# Refining a nanobody against an ATP synthase delta/epsilon subunit domain

The surface covered by this nanobody consisted mostly of beta strands, with aliphatic side chains lying among polar ones and short loops at the edges. It belonged to an ATP synthase F1 complex delta/epsilon subunit N-terminal domain-containing protein from Chloroflexota.

Target sequence: MATEPIHLVVLTPSEVLLASSQVKQVHAHLADGGSIGILPRHAPLIAETVAAPLTYVDEQGRHTLELEPGILHIDRSGVTVLTSGRSHPAQAAQSPVEQADS

Starting nanobody: QVQLQESGGGLVQPGGSLRLSCAASGFTFSDYGMSWVRQAPGEGREWVSDISGDGDYTFYADSVKGRFTIARDNVKNTLYLLMDSLKSDDTAVYYCARNVRRVVGTKLSAFLHWGQGTQVTVSS

Co-folded model of the target and the binder:
């Protein structure tokens, strides 16, 4: 039997970064140093996340969002990630001047 | 119709305390997690705190940990934010908020719903 998919929502205080009803699994990195793999009907959970990729899989394949730290909330409605936003280019920009050299 | 009405803001000196309230209607309050979000002048919105529907789990932004307490009364359909040891950096409009999800066919859409907010001003 097919398992019911995960409803995944990623929010900032001002916008919805992602809303998908067809997610098969989610992976997140937690503040305690570990990671979590989430499948349908995962037990309820609230945990802090770190600045790290959020990965999810749907019918189209694997997808990744680079997120600032936040909170992961699993309940009957699905998986919700609350974050301040996507990782800012300035954090990734520890390389911008270096990316131009060869 | 989801309705959220914040109250309890005001002017307070640094080190002072306030209790914010949010009256909720138009949905089964106990079924939903709730958040406090704030917006300081000229700044973006910031998550302050989050609480599960049954009240068993809470989260606080690092900037408010140990000073603010989120609570809910599921009989009165009211969300609270108890603020102690207030600082000038806490000056903002405070909103209570609920994640709203809607499925139409196979499409999921979501948005954050909040009220008009209540002003908190901490000035020396």
């Amino acid at each position: 039997m097919a398992t019911e998919p995960i409803h995944l929502v990623v929010l900032t205080p001002s916008e919805v970064l992602l809303a998908s009803s067809q997610v098969k699994q989610v992976h997140a990195h937690l503040a305690d140093g570990g990671s979590i793999g989430i499948l349908p009907r995962h037990a309820p959970l609230i945990a802090e996340t770190v600045a790290a990729p959020l990965t999810y899989v749907d019918e189209q394949g694997r997808h990744t969002l680079e997120l600032e730290p936040g909170i992961l909330h699993i309940d009957r409605s699905g998986v919700t990630v609350l974050t301040s936003g996507r990782s800012h280019p300035a954090q990734a920009a520890q390389s911008p001047v270096e990316q131009a050299d060869s | 119709q989801v309705q959220l009405q914040e109250s309890g803001g005001g002017l307070v000196q640094p080190g002072g305390s306030l209790r914010l309230s949010c009256a909720a209607s138009g949905f089964t309050f106990s079924d939903y997690g709730m958040s406090w979000v704030r917006q300081a002048p000229g700044e973006g919105r910031e998550w302050v705190s989050d609480i599960s529907g049954d009240g068993d789990y809470t989260f606080y932004a690092d900037s408010v940990k140990g000073r603010f307490t989120i609570a809910r009364d599921n009989v009165k359909n009211t969300l609270y934010l108890l603020m102690d040891s207030l600082k000038s950096d806490d000056t903002a409009v405070y909103y209570c908020a609920r994640n709203v999800r809607r499925v139409v066919g196979t499409k999921l859409s979501a948005f954050l719903h909040w009220g008009q907010g209540t002003q908190v001003t901490v000035s020396s």

All structures and outcomes here were computed predictions, untested by experiment. Numbering runs sequentially along each chain and follows no antibody scheme.

The nanobody's second binding loop, CDR2, lay against target I46, E48 and I71. Its third, CDR3, reached across target V9 and L11 toward S21 and S77, while framework residues R45 and W47 met the target loop around P13. Each variant was made from the current lead, initially this starting design.

## CDR2 and CDR3 on the target's strands

The first variant changed S to Y at position 52 and Y to F at position 57, where both original residues rested on target I46. The pair seemed highly unfavorable to predicted binding, and no reliable complex emerged. Tyrosine may have been too bulky at 52, but its effect was not isolated.

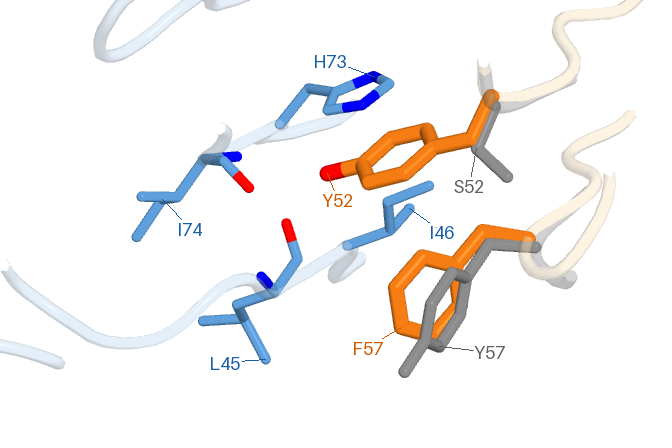
Binder mutations S to Y at 52 and Y to F at 57 near target I46 and H73, with old side chains gray, new ones orange and target residues blue. Dashes in these pictures mark polar contacts in a single prediction; the text follows the consensus of the predictions, so the two can differ.

Next came S to G at position 52, Y to F at 57, L to Y at 108 and L to R at 112. The first two sites touched target I46, while binder L108 met target H7 and A19 through S21, and binder L112 met target P13. The computed consequence was a large loss, with the nanobody's placement uncertain. Putting a charge against proline was one possible cost.

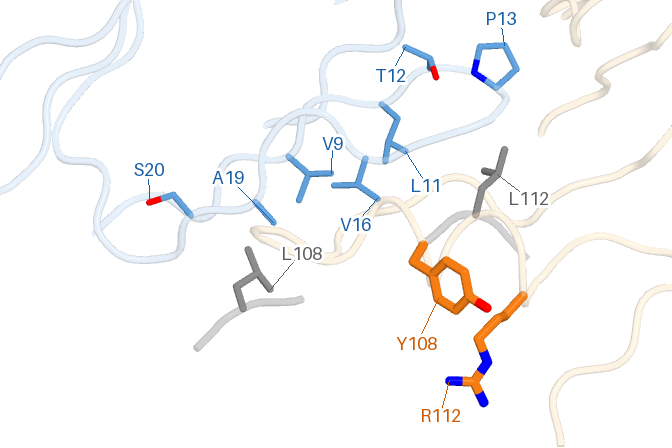
L to Y at 108 and L to R at 112, overlaid on the earlier pose beside target V9, P13 and A19.

Another variant combined S to D at position 52, beside target I46, with R to K at 101. The arginine had touched target V9 and S77 and hydrogen-bonded to T80 and the backbone of S77 and V79. Per the model, affinity probably fell sharply, and no dependable arrangement was found. Lysine keeps the charge but lacks arginine's spread of hydrogen-bond donors, which may have mattered.

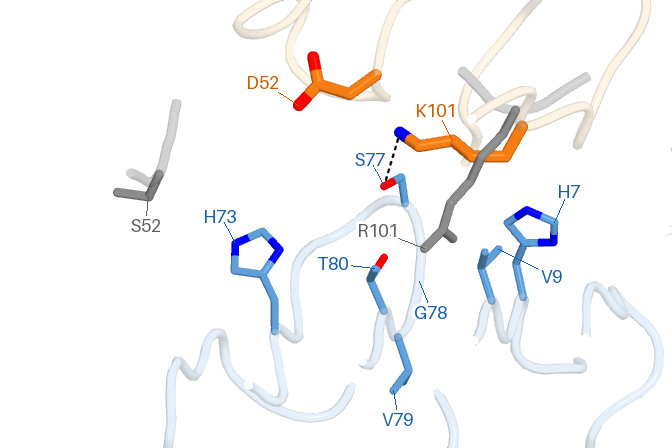
R to K at 101 and S to D at 52, with target H73, S77, V79 and T80.

R to V at position 101 replaced the same hydrogen-bonding arginine, alongside A to Y at 110, where alanine touched target V9. The change badly hurt predicted binding and left the complex unresolved. Valine has no side-chain donors, and tyrosine may have crowded the alanine's site.

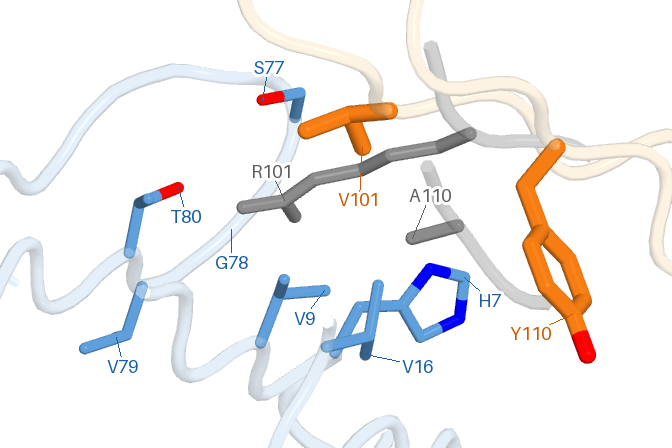
R to V at 101 and A to Y at 110, overlaid on the earlier pose near target V9, V16 and T80.

## The binding loops around target V9 and H73

The next mutations were G to Q at position 33, Y to F at 57, N to L at 99 and L to F at 108. The glycine, in CDR1, had no steady partner, the tyrosine touched target I46, the asparagine target L11, and the leucine target H7 and A19 through S21. The combination appeared beneficial to modelled binding and became the current lead.

Binder Q33 now lay against target H73 and hydrogen-bonded to it, while binder F57 stayed on target I46. Binder L99 met target V9 and T80, and binder F108 added target V9, although binder T106 lost its backbone hydrogen bond to target S21. A new polar contact and fuller hydrophobic coverage plausibly shared the credit.

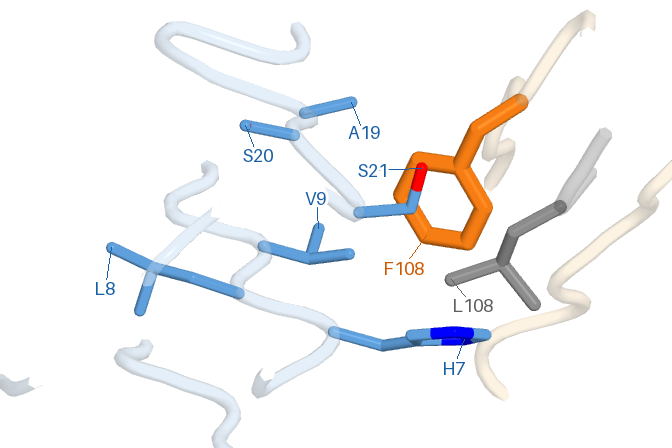
L to F at 108 beside target H7, V9 and A19 through S21.

F to L at position 108 then reversed the mutation beside target V9, together with F to S at 111, where the ring only grazed target V16. The pair seemed inconsequential for predicted binding, and the lead stayed. Leucine lost target V9, and binder R101 lost backbone bonds to target H7 and S77. Perhaps in compensation, binder T106 regained its bond to target S21 and binder A110 reached target V16.

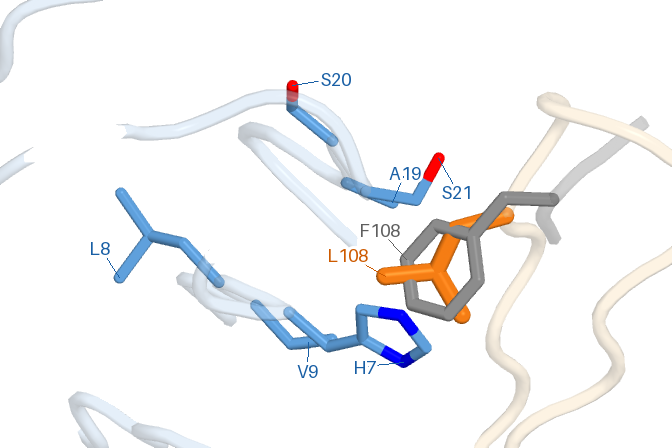
F to L at 108 with target H7, V9, A19 and S21.

The following variant changed D to A at position 31, Q to T at 33, F to L at 57 and R to Y at 101. The old residues respectively supplied a salt bridge to target R76, a hydrogen bond to H73, packing against I46, and a network with H7, S77, V79 and T80. The predicted result for complex formation was a heavy loss. No credible binding geometry remained, possibly because so many polar contacts were disturbed together.

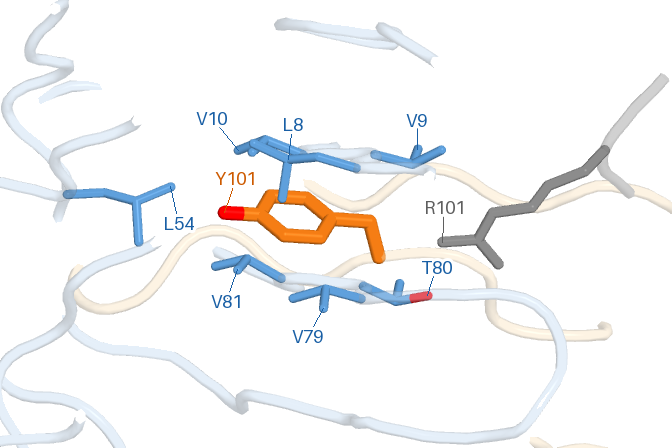
R to Y at 101, overlaid on the earlier pose near target V9, V79 and T80.

## The rim and the target's L11 strand

Y to S at position 32 and T to D at 106 altered residues with no lasting target contact. According to the model, they probably boosted affinity, and both entered the current lead. Neither new residue found a steady partner, although binder F57 gained contact with target L45. The contacts did not clearly explain the gain.

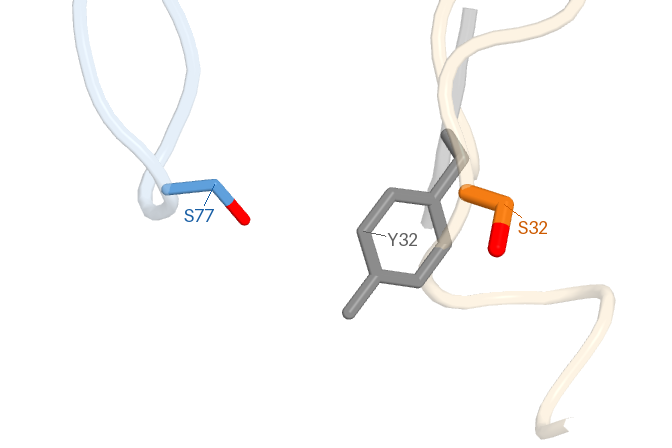
Y to S at 32, shown with target S77.

L to S at position 99 and L to Y at 112 replaced leucines that both touched target L11, the first also meeting T80 and the second P13. The change severely hurt computed binding, and the nanobody could not be placed with confidence. Serine may have covered too little of this patch, or tyrosine may have fitted it poorly.

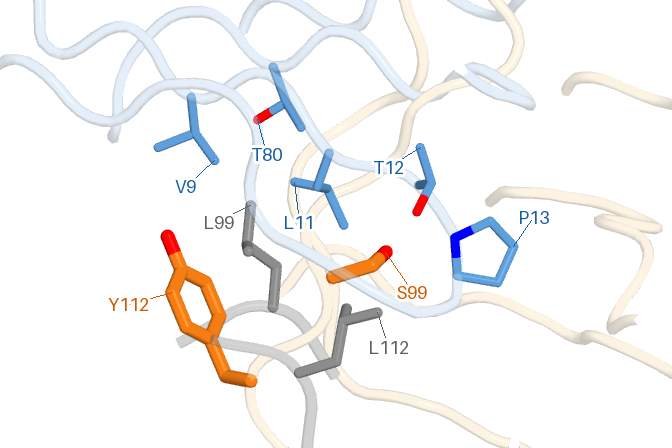
L to Y at 112 and L to S at 99, overlaid on the earlier pose by target L11, P13 and T80.

## Around target I46, I71 and H73

F to Y at position 59 added a hydroxyl to a ring lying on target I46, E48 and I71, while R to S at 101 shortened the side chain bonded to target H7, S77, V79 and T80. The pair appeared strongly detrimental to predicted binding and gave no trustworthy complex. Losing the arginine's reach could have sufficed, so the hydroxyl's effect remained unknown.

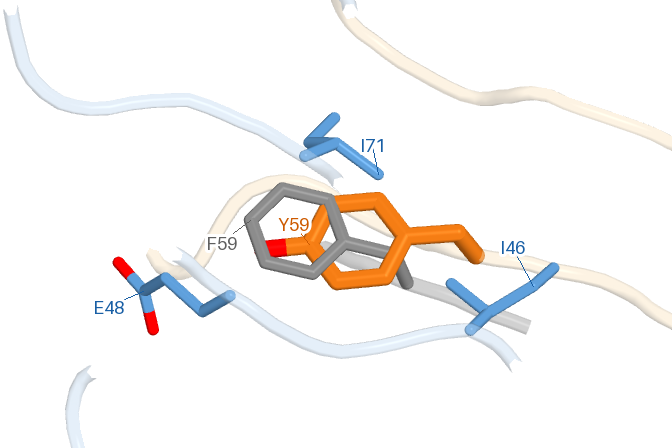
F to Y at 59 beside target I46, E48 and I71.

Q to I at position 33 replaced an amide now bonded to target H73 and T80, and F to M at 59 replaced the ring on target I46, E48 and I71. In the current lead, these seemed very unfavorable to modelled binding. Isoleucine touched target H73 without hydrogen bonding. Methionine kept the ring's partners and added target A47, but binder W47, D50 and F57 lost target L11, L82 and L45 respectively. The missing bonds and looser packing apparently outweighed a new salt bridge from binder R101 to target D75.

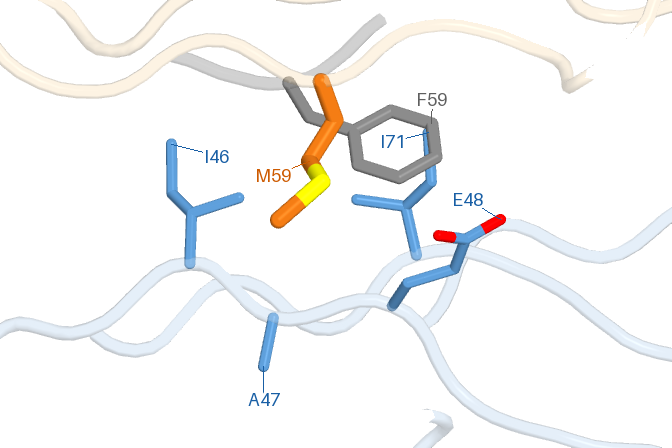
F to M at 59 among target I46, A47, E48 and I71.

A broader variant carried Q to Y at position 33, F to W at 59, R to T at 101 and F to W at 108. The old residues' target partners included H73, I71, V79 and A19, respectively. The computed consequence was a steep loss, and the nanobody shifted. Binder Y33 moved onto target I46 and L82, and binder W59 hydrogen-bonded to target E48. Binder T101 only skimmed target S77 and T80, while binder W108 sat on target H7, V9 and S77. The larger rings seemingly could not make up for the lost polar anchors.

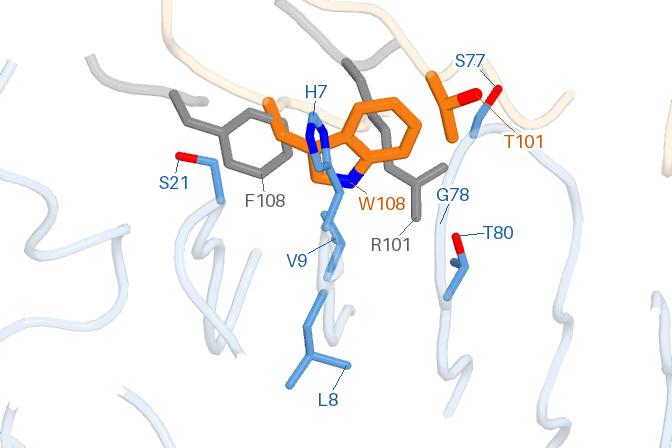
F to W at 108 and R to T at 101, with target H7, V9, S77 and T80.

Q to S at position 33 shortened the partner of target H73 and T80, while L to I at 99 reshaped the residue on target L11 and T80. Per the model, this probably lowered affinity. Isoleucine kept both contacts, but serine scarcely reached target H73 and D75, and binder D50 and F59 lost some packing. Serine was likely too short to do glutamine's job.

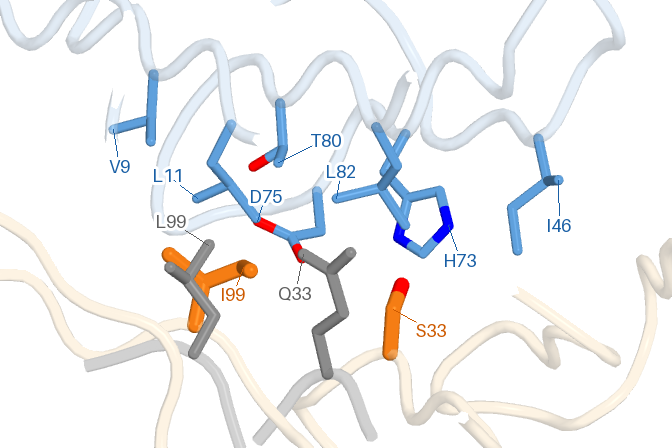
Q to S at 33 and L to I at 99 near target L11, H73 and T80.

I to Y at position 51 and S to Y at 52 enlarged residues that only brushed target I46 and H73. The change hurt predicted binding greatly. Binder Y51 found no stable partner, and binder Y52 settled against target H73. Binder Q33 lost its packing there and its bond to target T80, while binder D50 lost its bond to the histidine. The new ring seemed to displace better interactions, despite an added salt bridge from binder R101 to target D75.

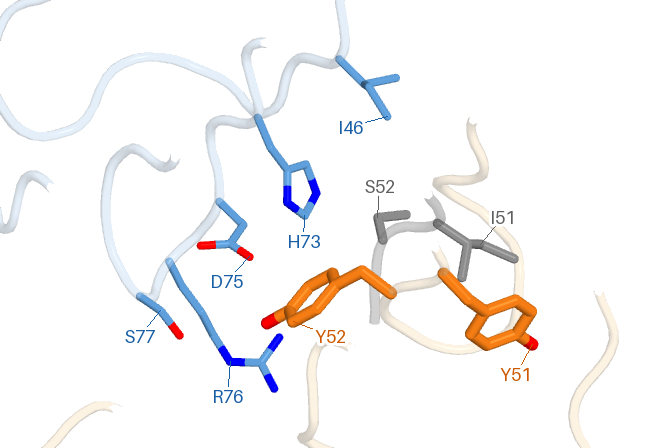
S to Y at 52 and I to Y at 51, with target I46, H73 and D75.

Next were I to A at position 51, F to R at 57, R to K at 101 and S to R at 109. The isoleucine had grazed target I46 and H73, the phenylalanine covered target P44 through I46, the arginine held the target backbone, and the serine had no regular partner. The set appeared highly detrimental to computed binding, with no convincing placement. Charge on a hydrophobic patch and the loss of arginine at 101 were both plausible causes.

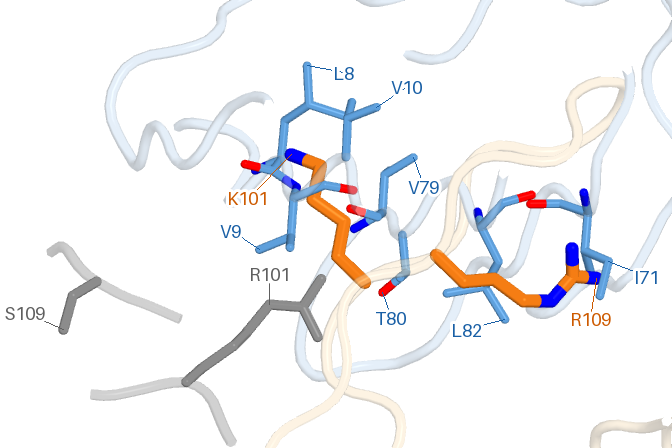
R to K at 101 and S to R at 109, overlaid on the earlier pose near target V9, V79 and T80.

## The CDR2 and CDR3 flanks

S to F at position 52 came with F to I at 108. The serine had lightly touched target I46 and H73, and the phenylalanine spanned target H7, V9 and A19 through S21. The pair seemed deeply unfavorable to predicted binding. Binder F52 pressed on target I46 and H73, while binder Q33 lost its bonds to target H73 and T80, again suggesting displacement. Isoleucine also gave up target H7 and V9.

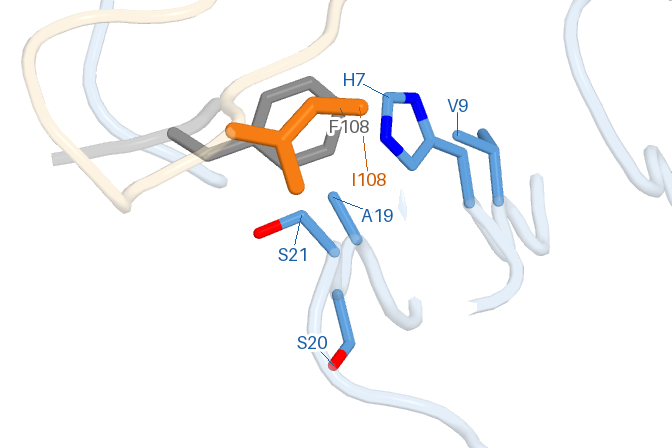
F to I at 108, with the old binder overlaid on the new pose, beside target H7, V9 and S21.

Q to G at position 33 and F to Y at 57 restored starting residues at sites touching target H73 and T80, and P44 through I46, respectively. The modelled consequence for complex formation was a loss. Glycine made no steady contact, and tyrosine kept only target I46. This supported the value of the lead's pair without separating their contributions.

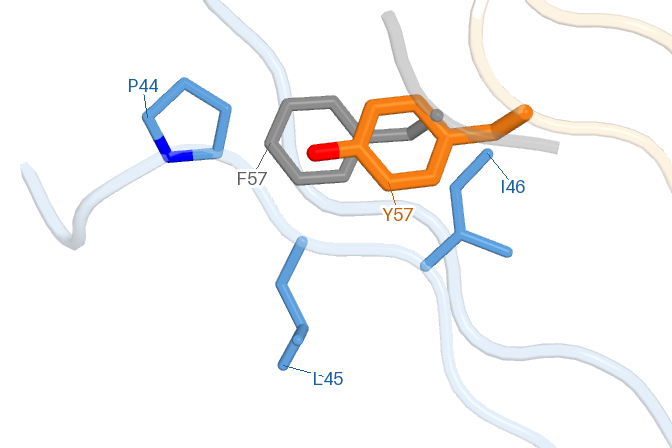
F to Y at 57 alongside target P44, L45 and I46.

D to S at position 54 changed a residue without a steady partner, and F to S at 111 removed the ring grazing target V16. By the model's estimate, the pair probably raised affinity, and it became the current lead. Binder S54 still lacked a partner, while binder S111 met target E98. That contact may have helped, but serine at 111 had also appeared in a neutral variant, so neither mutation earned sole credit.

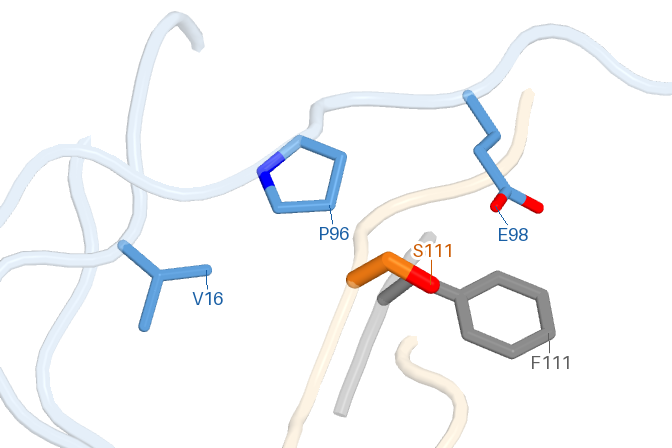
F to S at 111 with target V16, P96 and E98.

Q to S at position 33 and F to L at 108 trimmed the glutamine bonded to target H73 and T80 and the ring reaching target V9. The change hurt expected binding severely, and the lead stayed. The nanobody shifted, serine held no steady contact, leucine lost target V9, and binder F57 and F59 lost target P44 and I46 respectively. Weakening both sites probably cost more than a new backbone bond from binder D106 to target S21 returned.

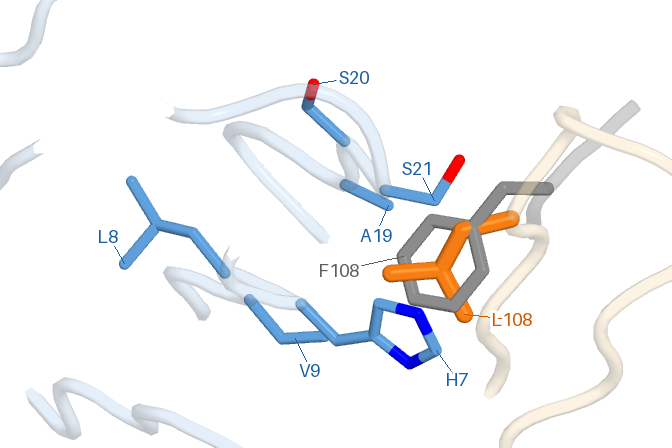
F to L at 108 near target H7, V9 and A19 through S21.

## The interface as a whole

The best design carried S32, Q33, S54, F57, L99, D106, F108 and S111. Its predicted binding was far better than the starting nanobody's, with moderate confidence in the modelled interface.

Final sequence: QVQLQESGGGLVQPGGSLRLSCAASGFTFSDSQMSWVRQAPGEGREWVSDISGSGDFTFYADSVKGRFTIARDNVKNTLYLLMDSLKSDDTAVYYCARLVRRVVGDKFSASLHWGQGTQVTVSS

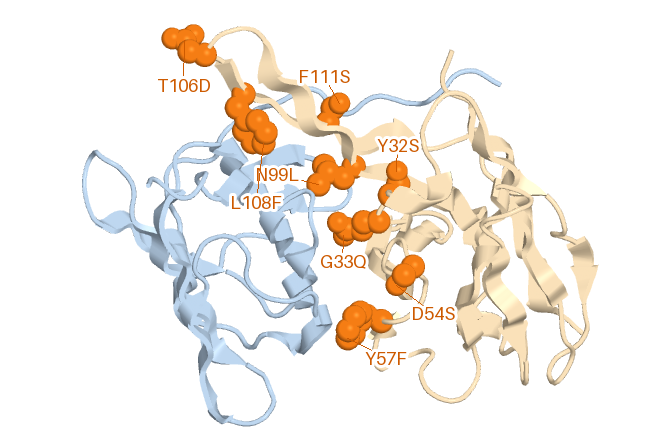
The final complex, with the target pale blue, the binder pale orange and side chains that differ from the start as orange spheres.

The predictions favored long polar side chains at two binder positions: glutamine at 33, bonding to target H73 and T80, and arginine at 101, bonding to target T80 and the backbone of H7, S77 and V79. Every variant that replaced either fared worse, even with lysine at 101, though each also carried other mutations.

Around these, the predictions favored hydrophobic coverage. Phenylalanines at 57 and 59 covered the target's I46 region, and another at 108 spanned target V9 and A19 through S21, although leucine there was tolerated in one combination. Leucines at 99 and 112 lay along target V9 through P13. Binder R45, W47 and D50 also contributed contacts but were never varied. At the rim, serines at 32, 54 and 111 and aspartate at 106 accompanied predicted gains for less clear reasons.

The predictions argued for keeping serine at 52, where rings appeared to disrupt the bonds around target H73 and variants with glycine or aspartate also fared poorly. They likewise discouraged replacing binder F59 or L112, or adding bulk at the expense of the hydrogen bonds made from positions 33 and 101.